Changing a nanobody against the molybdopterin synthase sulfur carrier subunit

The target was the molybdopterin synthase sulfur carrier subunit from Galdieria: MTTCCEVTILLFASAKEAMKCSRLQLVVSHSTCVRELVNQILPKEYPALTEFLKFSQIALNCEYIDKDSNHLLQQGDEIAIIVPVSGG

The starting nanobody, numbered sequentially along its chain, was: QVQLQESGGGLVQAGGSLRLSCVASGRIDDSYLFVWFRQAPGKERKFVAAILGSSTDYAESVKGRFTISRDNAKNTVHLQMNSLKPEDTAVYYCHSYSLREEKEYWGKGTQVTVSS

Backbone model:
């Protein structure tokens, strides 16, 4: 049993531009849930994402998920930060 | 550029229904985010509804009245609009963003006019 998972953070639009990349790889413990990733881990590891995380929707593996979800992350999960698409 | 083509707009009386369709010129799958926006004359474009995979989201003003759905086999997304109000009058735009390809696709809009 692995004690850690590798997950991918997908970045779009202004978040992609602010981070200067479209993808981030992140290692988290196998007990990490979406809520912890969004509210604790990502703001700490990538402070530039903090404001985007407040106003964006989150998708897990191409499905919307509540930012407060207790769903546990798994190896290979893709988490998309979907910023509002007003104005292109 | 890739095109989205909206259809199904028109004139309808308040309380009526319309079903909008958005057909993509290319193949789509569940990694494609589809969003309906609407824009009244002289106003900013506003979010109406979105679908990603099987999950959906709606603007508060349309919850319970509008239903977004997708048919990947036909490269089509629909917006079922029930209990229409004059306030729903706008040009409705279909927009798509591929989460994996990082490409956007835009429609040209279809007019919806709701008379009182």
């Amino acid at each position: 049993m692995t004690t850690c998972c590798e997950v991918t953070i997908l970045l779009f639009a202004s978040a992609k531009e602010a981070m200067k990349c479209s993808r981030l790889q992140l290692v988290v413990s196998h007990s990490t849930c979406v809520r912890e990733l969004v509210n604790q881990i990502l703001p700490k590891e990538y402070p530039a994402l903090t404001e985007f995380l407040k106003f964006s929707q989150i998708a897990l593996n191409c499905e919307y998920i509540d930012k407060d979800s207790n769903h546990l992350l798994q190896q290979g999960d893709e988490i998309a930060i979907i910023v509002p698409v007003s104005g292109g | 550029q890739v095109q989205l083509q909206e259809s199904g707009g028109g004139l309808v009386q308040a309380g009526g229904s319309l079903r909008l369709s958005c057909v993509a010129s290319g193949r789509i799958d569940d990694s494609y985010l589809f969003v309906w926006f609407r824009q009244a004359p002289g106003k900013e474009r506003k979010f109406v509804a979105a679908i990603l995979g099987s999950s959906t989201d709606y603007a508060e003003s349309v919850k319970g009245r509008f239903t977004i759905s997708r048919d990947n086999a036909k490269n089509t997304v629909h917006l079922q609009m029930n209990s229409l109000k004059p306030e729903d009058t706008a040009v409705y735009y279909c927009h798509s963003y591929s989460l994996r390809e990082e490409k956007e696709y835009w429609g040209k809009g279809t007019q919806v006019t709701v008379s009182s």

Every structure and binding effect described here was predicted by computer, not measured.

The first candidate made two changes in the binder's CDR1, D30F and S31V. Both original residues only grazed the target's C62. This candidate was predicted to bind worse than the starting design, which remained the template. It could not be placed reliably on the target, so the contacts offered no explanation.

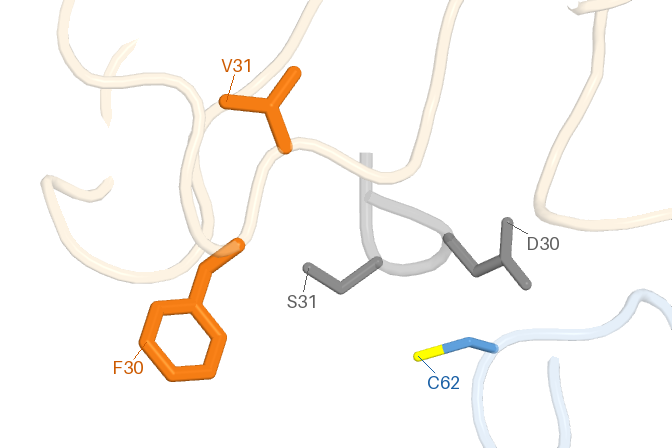
D30F and S31V are overlaid on the earlier pose near target C62, with old side chains in gray, new ones in orange and target residues in blue. These views use one predicted model apiece and draw its polar contacts as dashes; the discussion ignores those that don't recur across predictions.

Next came L52F in CDR2 with Y97W in CDR3. L52 rested against the target's C62 and Y64, and Y97 against its F12. The pair underperformed in silico and was dropped. The binding mode became uncertain, perhaps because one or both larger rings crowded an existing contact.

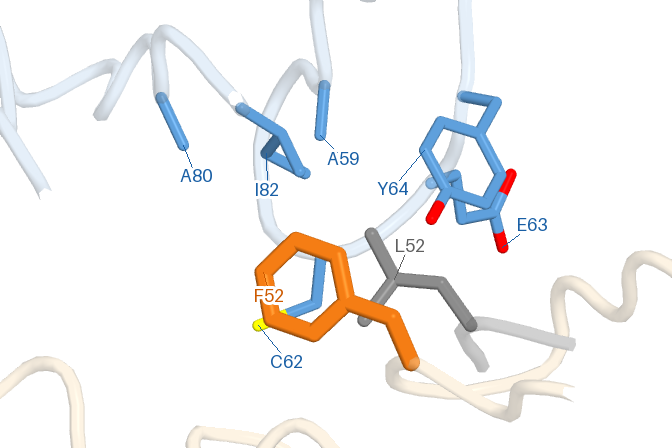
L52F is shown among target residues including C62, Y64 and I82.

Another candidate combined D30N, at the light contact with target C62, and Y97L, beside target F12. It was predicted to bind better and became the template. N30 still skimmed C62, L97 kept the contact with F12, and the binder's E102 now touched F12 too. A smaller hydrophobic side chain may have let the loop settle around that ring, though removing the charge at position 30 could also have mattered.

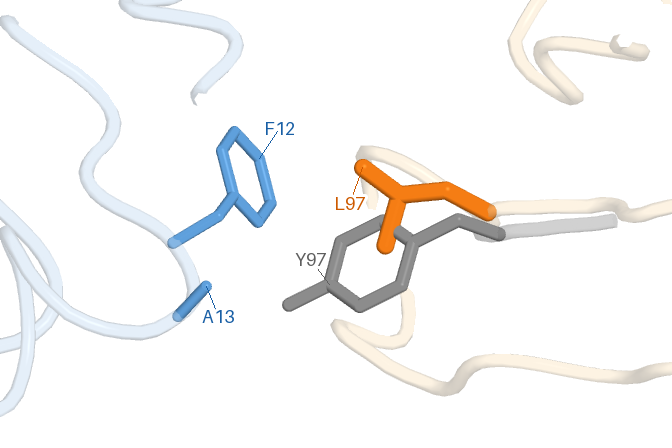
Y97L is shown beside target F12 and A13.

On that template, N30W was paired with L52Y. N30 brushed the target's C62, while L52 lay against C62, E63 and Y64. These changes were predicted to destabilize the complex severely and were discarded. No dependable pose emerged. As with L52F, a ring may have been too bulky for the leucine's place, but the tryptophan could equally have been responsible.

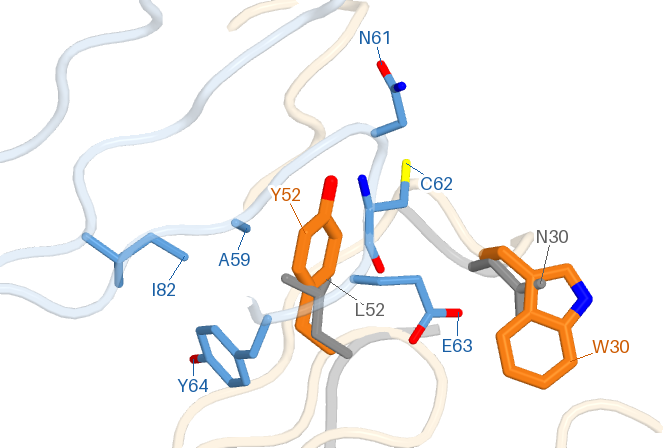
L52Y and N30W are shown with target residues including C62, E63 and Y64.

Then came S55T in CDR2 and E102Q in CDR3. S55 hydrogen-bonded to the target's E63 and to the backbone of Y64, whose side of the loop it also touched. E102 formed salt bridges with target K16 and R23, hydrogen-bonded to S22 and touched F12. This candidate outperformed the template in silico and replaced it.

T55 gave up the hydrogen bonds to E63 but leaned on E63 and Y64 and kept the Y64 backbone bond. Q102 stayed against F12 and traded its salt bridges for hydrogen bonds to S22, R23 and the backbones of L11 and S22. The binder's R100 also gained a backbone hydrogen bond to R23. An amide can donate as well as accept hydrogen bonds, which plausibly suited these exposed backbone groups, although threonine's extra methyl may have contributed too.

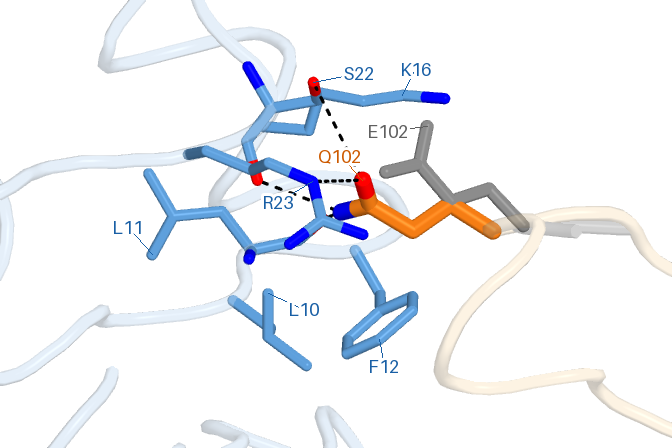
E102Q is shown with target L11, F12, K16, S22 and R23.

S54K changed a CDR2 serine that hydrogen-bonded to target E63 through both its backbone and its side chain. Predicted binding was essentially unchanged, and the template stayed. Lysine kept only the backbone bond and formed no salt bridge with E63, so the nearby opposite charge apparently went unused. Elsewhere, the binder's R100 lost a salt bridge to target E78.

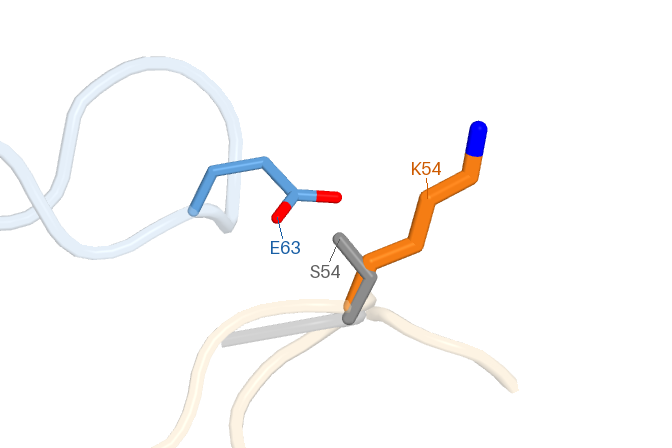
S54K is shown next to target E63.

S54G removed the side chain from that same E63-bonded serine. It performed about as well as the template in silico and was not adopted. Glycine made only glancing contact with E63, and the R100 salt bridge again disappeared. Together, these two candidates suggested that the hydrogen bonds from S54 contributed little.

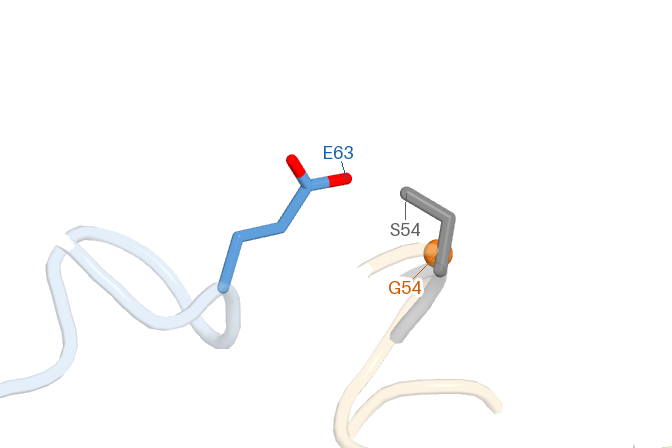
S54G is shown next to target E63.

The following candidate joined Y32F with Q102A. Y32, in CDR1, had no consistent contact with the target, whereas Q102 bonded to its L11, S22 and R23 and touched F12. The combination was predicted to diminish binding and was set aside. F32 likewise stayed clear of the target, and A102 retained only the F12 contact. Losing the glutamine's hydrogen bonds seemed the likelier cause, though an indirect effect of Y32F remained possible.

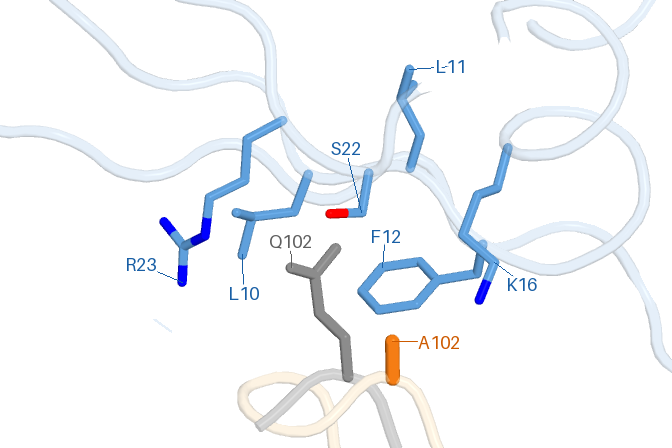
Q102A is shown with target L11, F12, S22 and R23.

L33Y was then tried with the reversion T55S. L33, in CDR1, touched the target's I82, and T55 sat against E63 and Y64 while bonding to the Y64 backbone. This candidate was predicted to bind much worse, leaving the template in place. Y33 still reached I82, but S55 kept only a contact with Y64, without hydrogen bonds. Serine had made those bonds in earlier designs, so the bulky tyrosine may have displaced CDR2.

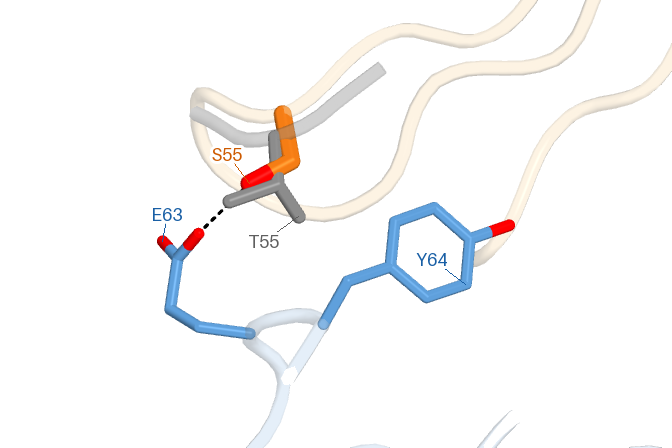
T55S is shown beside target E63 and Y64.

S54Y and T55V altered neighboring CDR2 residues, the serine bonded to target E63 and the threonine bonded to the backbone of target Y64. The pair underperformed badly in silico and was not kept. Its position on the target was unresolved. Valine resembles threonine in shape but lacks the hydroxyl, so a lost hydrogen bond was one possible cause, and the size of Y54 was another.

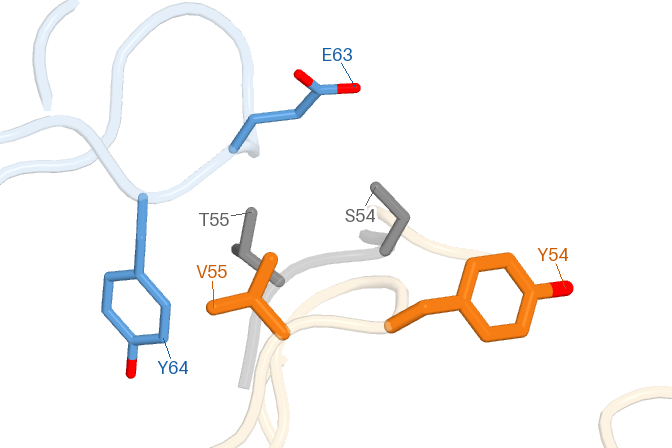
T55V and S54Y are shown beside target E63 and Y64.

S31K, on its own, replaced a CDR1 serine that just reached the target's C62. It was predicted to destabilize the complex and went no further. K31 made fuller contact with C62, while R100 lost its salt bridge to E78. That bridge had also vanished at no apparent cost in the single changes at position 54, so the contacts did not explain this result.

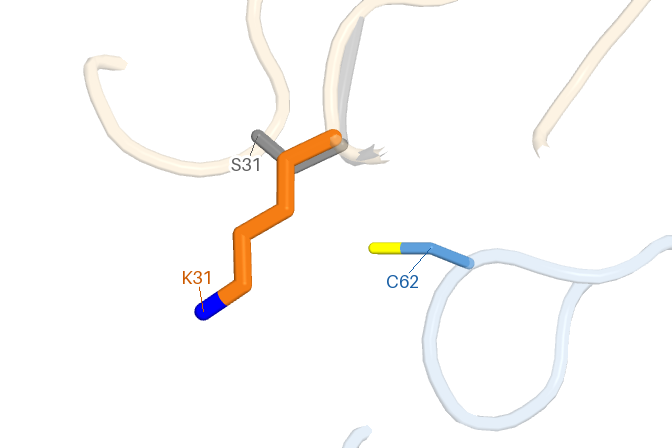
S31K is shown near target C62.

G53Y and L97G added a ring to CDR2 and took a side chain from CDR3. G53 lightly touched the target's C62 and E63, and L97 lay against F12. The changes were predicted to diminish binding sharply, and the template was retained. The modelling gave no trustworthy arrangement. Tyrosine may have obstructed the close approach of CDR2, while glycine would have removed hydrophobic cover from F12.

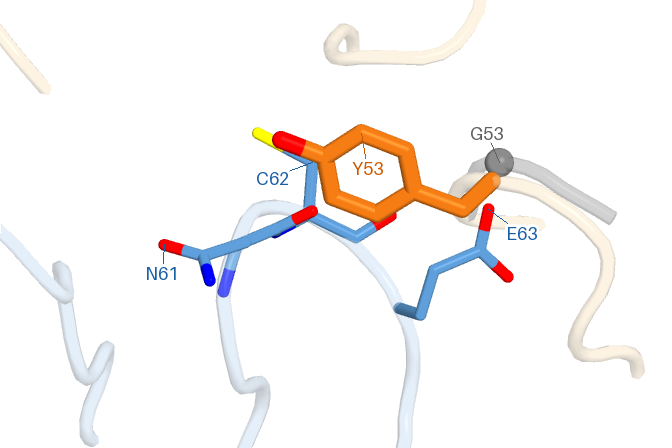
G53Y is overlaid on the earlier pose beside target N61, C62 and E63.

A50T enlarged a CDR2 alanine that had only marginal contact with target Y64. It was predicted to bind about equally well and was not carried forward. T50 pressed against Y64 and hydrogen-bonded to it, and the binder's L33 gained contact with Y64 as well. The new bond may merely have repaid the cost of taking a hydroxyl out of water.

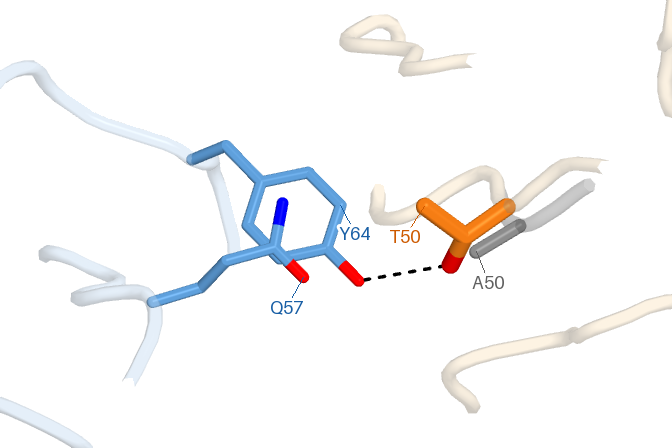
A50T is shown with target Q57 and Y64.

L33Q put a polar side chain in place of the CDR1 leucine that touched target I82. This single change was predicted to boost binding, and the candidate became the template. Q33 left I82 to lie against Y64 and hydrogen-bond to it, while R100 lost its bridge to E78. Glutamine's reach and flexibility probably let it meet the tyrosine in a way that leucine could not. Since A50T had also bonded to Y64, without benefit, the geometry of the bond seemed to matter.

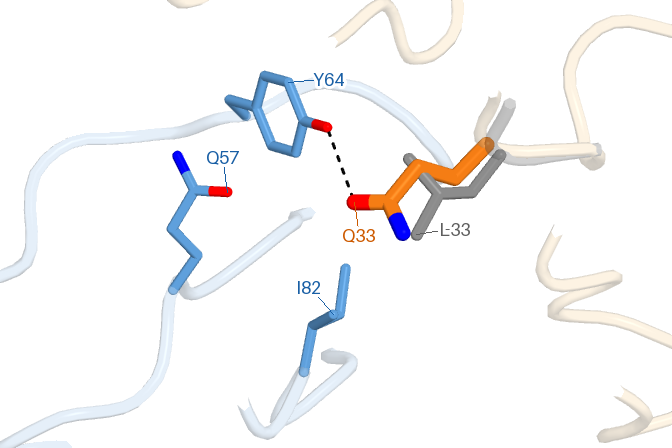
L33Q is shown with target Q57, Y64 and I82.

N30G and L97F followed, at the faint contact with target C62 and the hydrophobic contact with target F12. This candidate was predicted to bind far worse and was abandoned. No convincing complex was obtained. The original tyrosine had shown that a ring could fit at position 97, so size alone was an incomplete explanation, and glycine may have loosened CDR1.

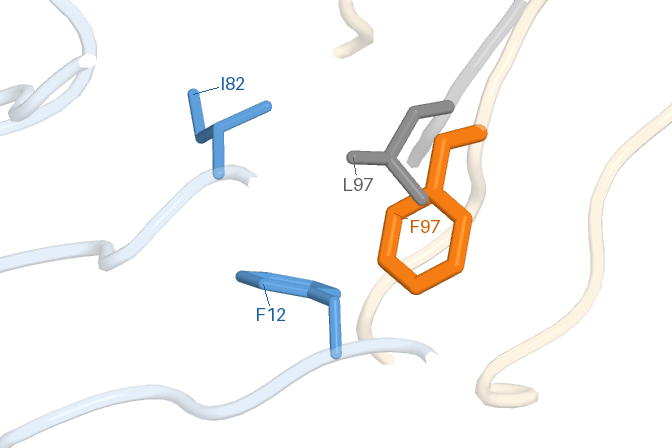
L97F is overlaid on the earlier pose near target F12 and I82.

G53R was combined with L99I. In this template, G53 made a backbone-to-backbone hydrogen bond with the target's C62, and L99, in CDR3, nestled among F12, C62, A80 and I82. The pair was predicted to destabilize the complex greatly and was rejected. R53 gained a salt bridge with E63 and a hydrogen bond to the N61 backbone, but the C62 bond disappeared, as did the backbone bond from S54 to E63. I99 no longer reached I82. The new salt bridge apparently could not offset a shifted loop, a poorer hydrophobic fit, or both.

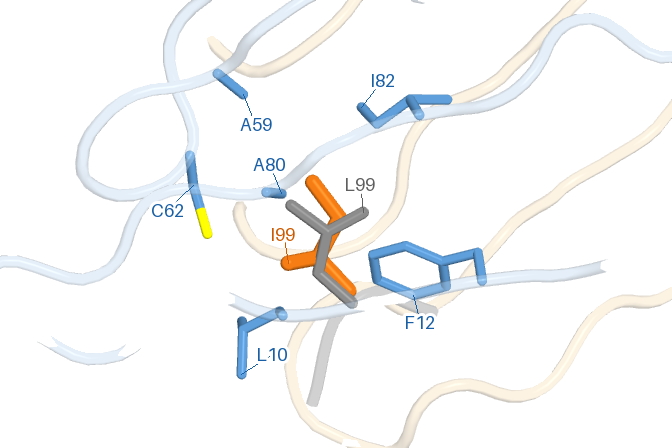
L99I is shown among target residues including F12, C62, A80 and I82.

The best design overall was therefore the L33Q candidate, which also carried D30N, S55T, Y97L and E102Q. It had a confidently modelled interface and was predicted to bind far better than the starting nanobody.

Its sequence was: QVQLQESGGGLVQAGGSLRLSCVASGRIDNSYQFVWFRQAPGKERKFVAAILGSTTDYAESVKGRFTISRDNAKNTVHLQMNSLKPEDTAVYYCHSLSLREQKEYWGKGTQVTVSS

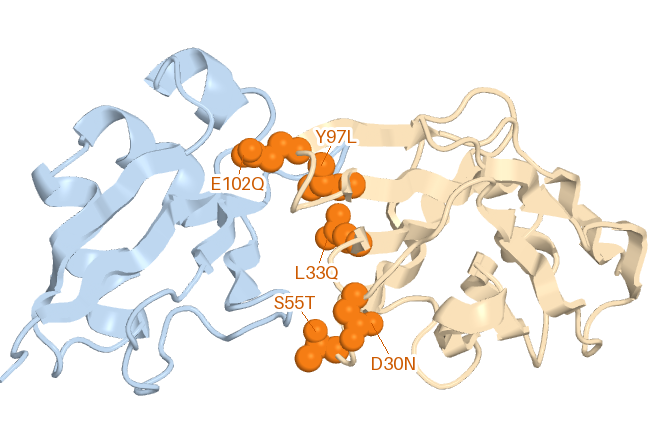
The whole final complex is shown with the target in pale blue, the binder in pale orange and the side chains that differ from the start as orange spheres.

So what did this target want? Around its F12, A80 and I82, the predictions favored leucines at binder positions 97 and 99, with framework F37 and W106, both left unchanged, covering target V85. Along target C62 to Y64, they favored a compact CDR2: leucine at 52, glycine at 53 for close backbone contact, and threonine at 55 to bond with the Y64 backbone. They also favored glutamines, one at 33 to meet Y64 and one at 102 to bond with L11, S22 and R23. Only the benefit of Q33 was isolated by a single change.

Binder position 50 tolerated threonine, position 54 tolerated lysine or glycine, and the R100 salt bridge appeared dispensable. The predictions argued against lysine at 31 and, on the evidence of paired changes, against rings at 30, 33 and 52 to 54, or stripping the side chain at 97 or 102. Overall, they favored close fit and well-placed neutral hydrogen bonds over added bulk or charge.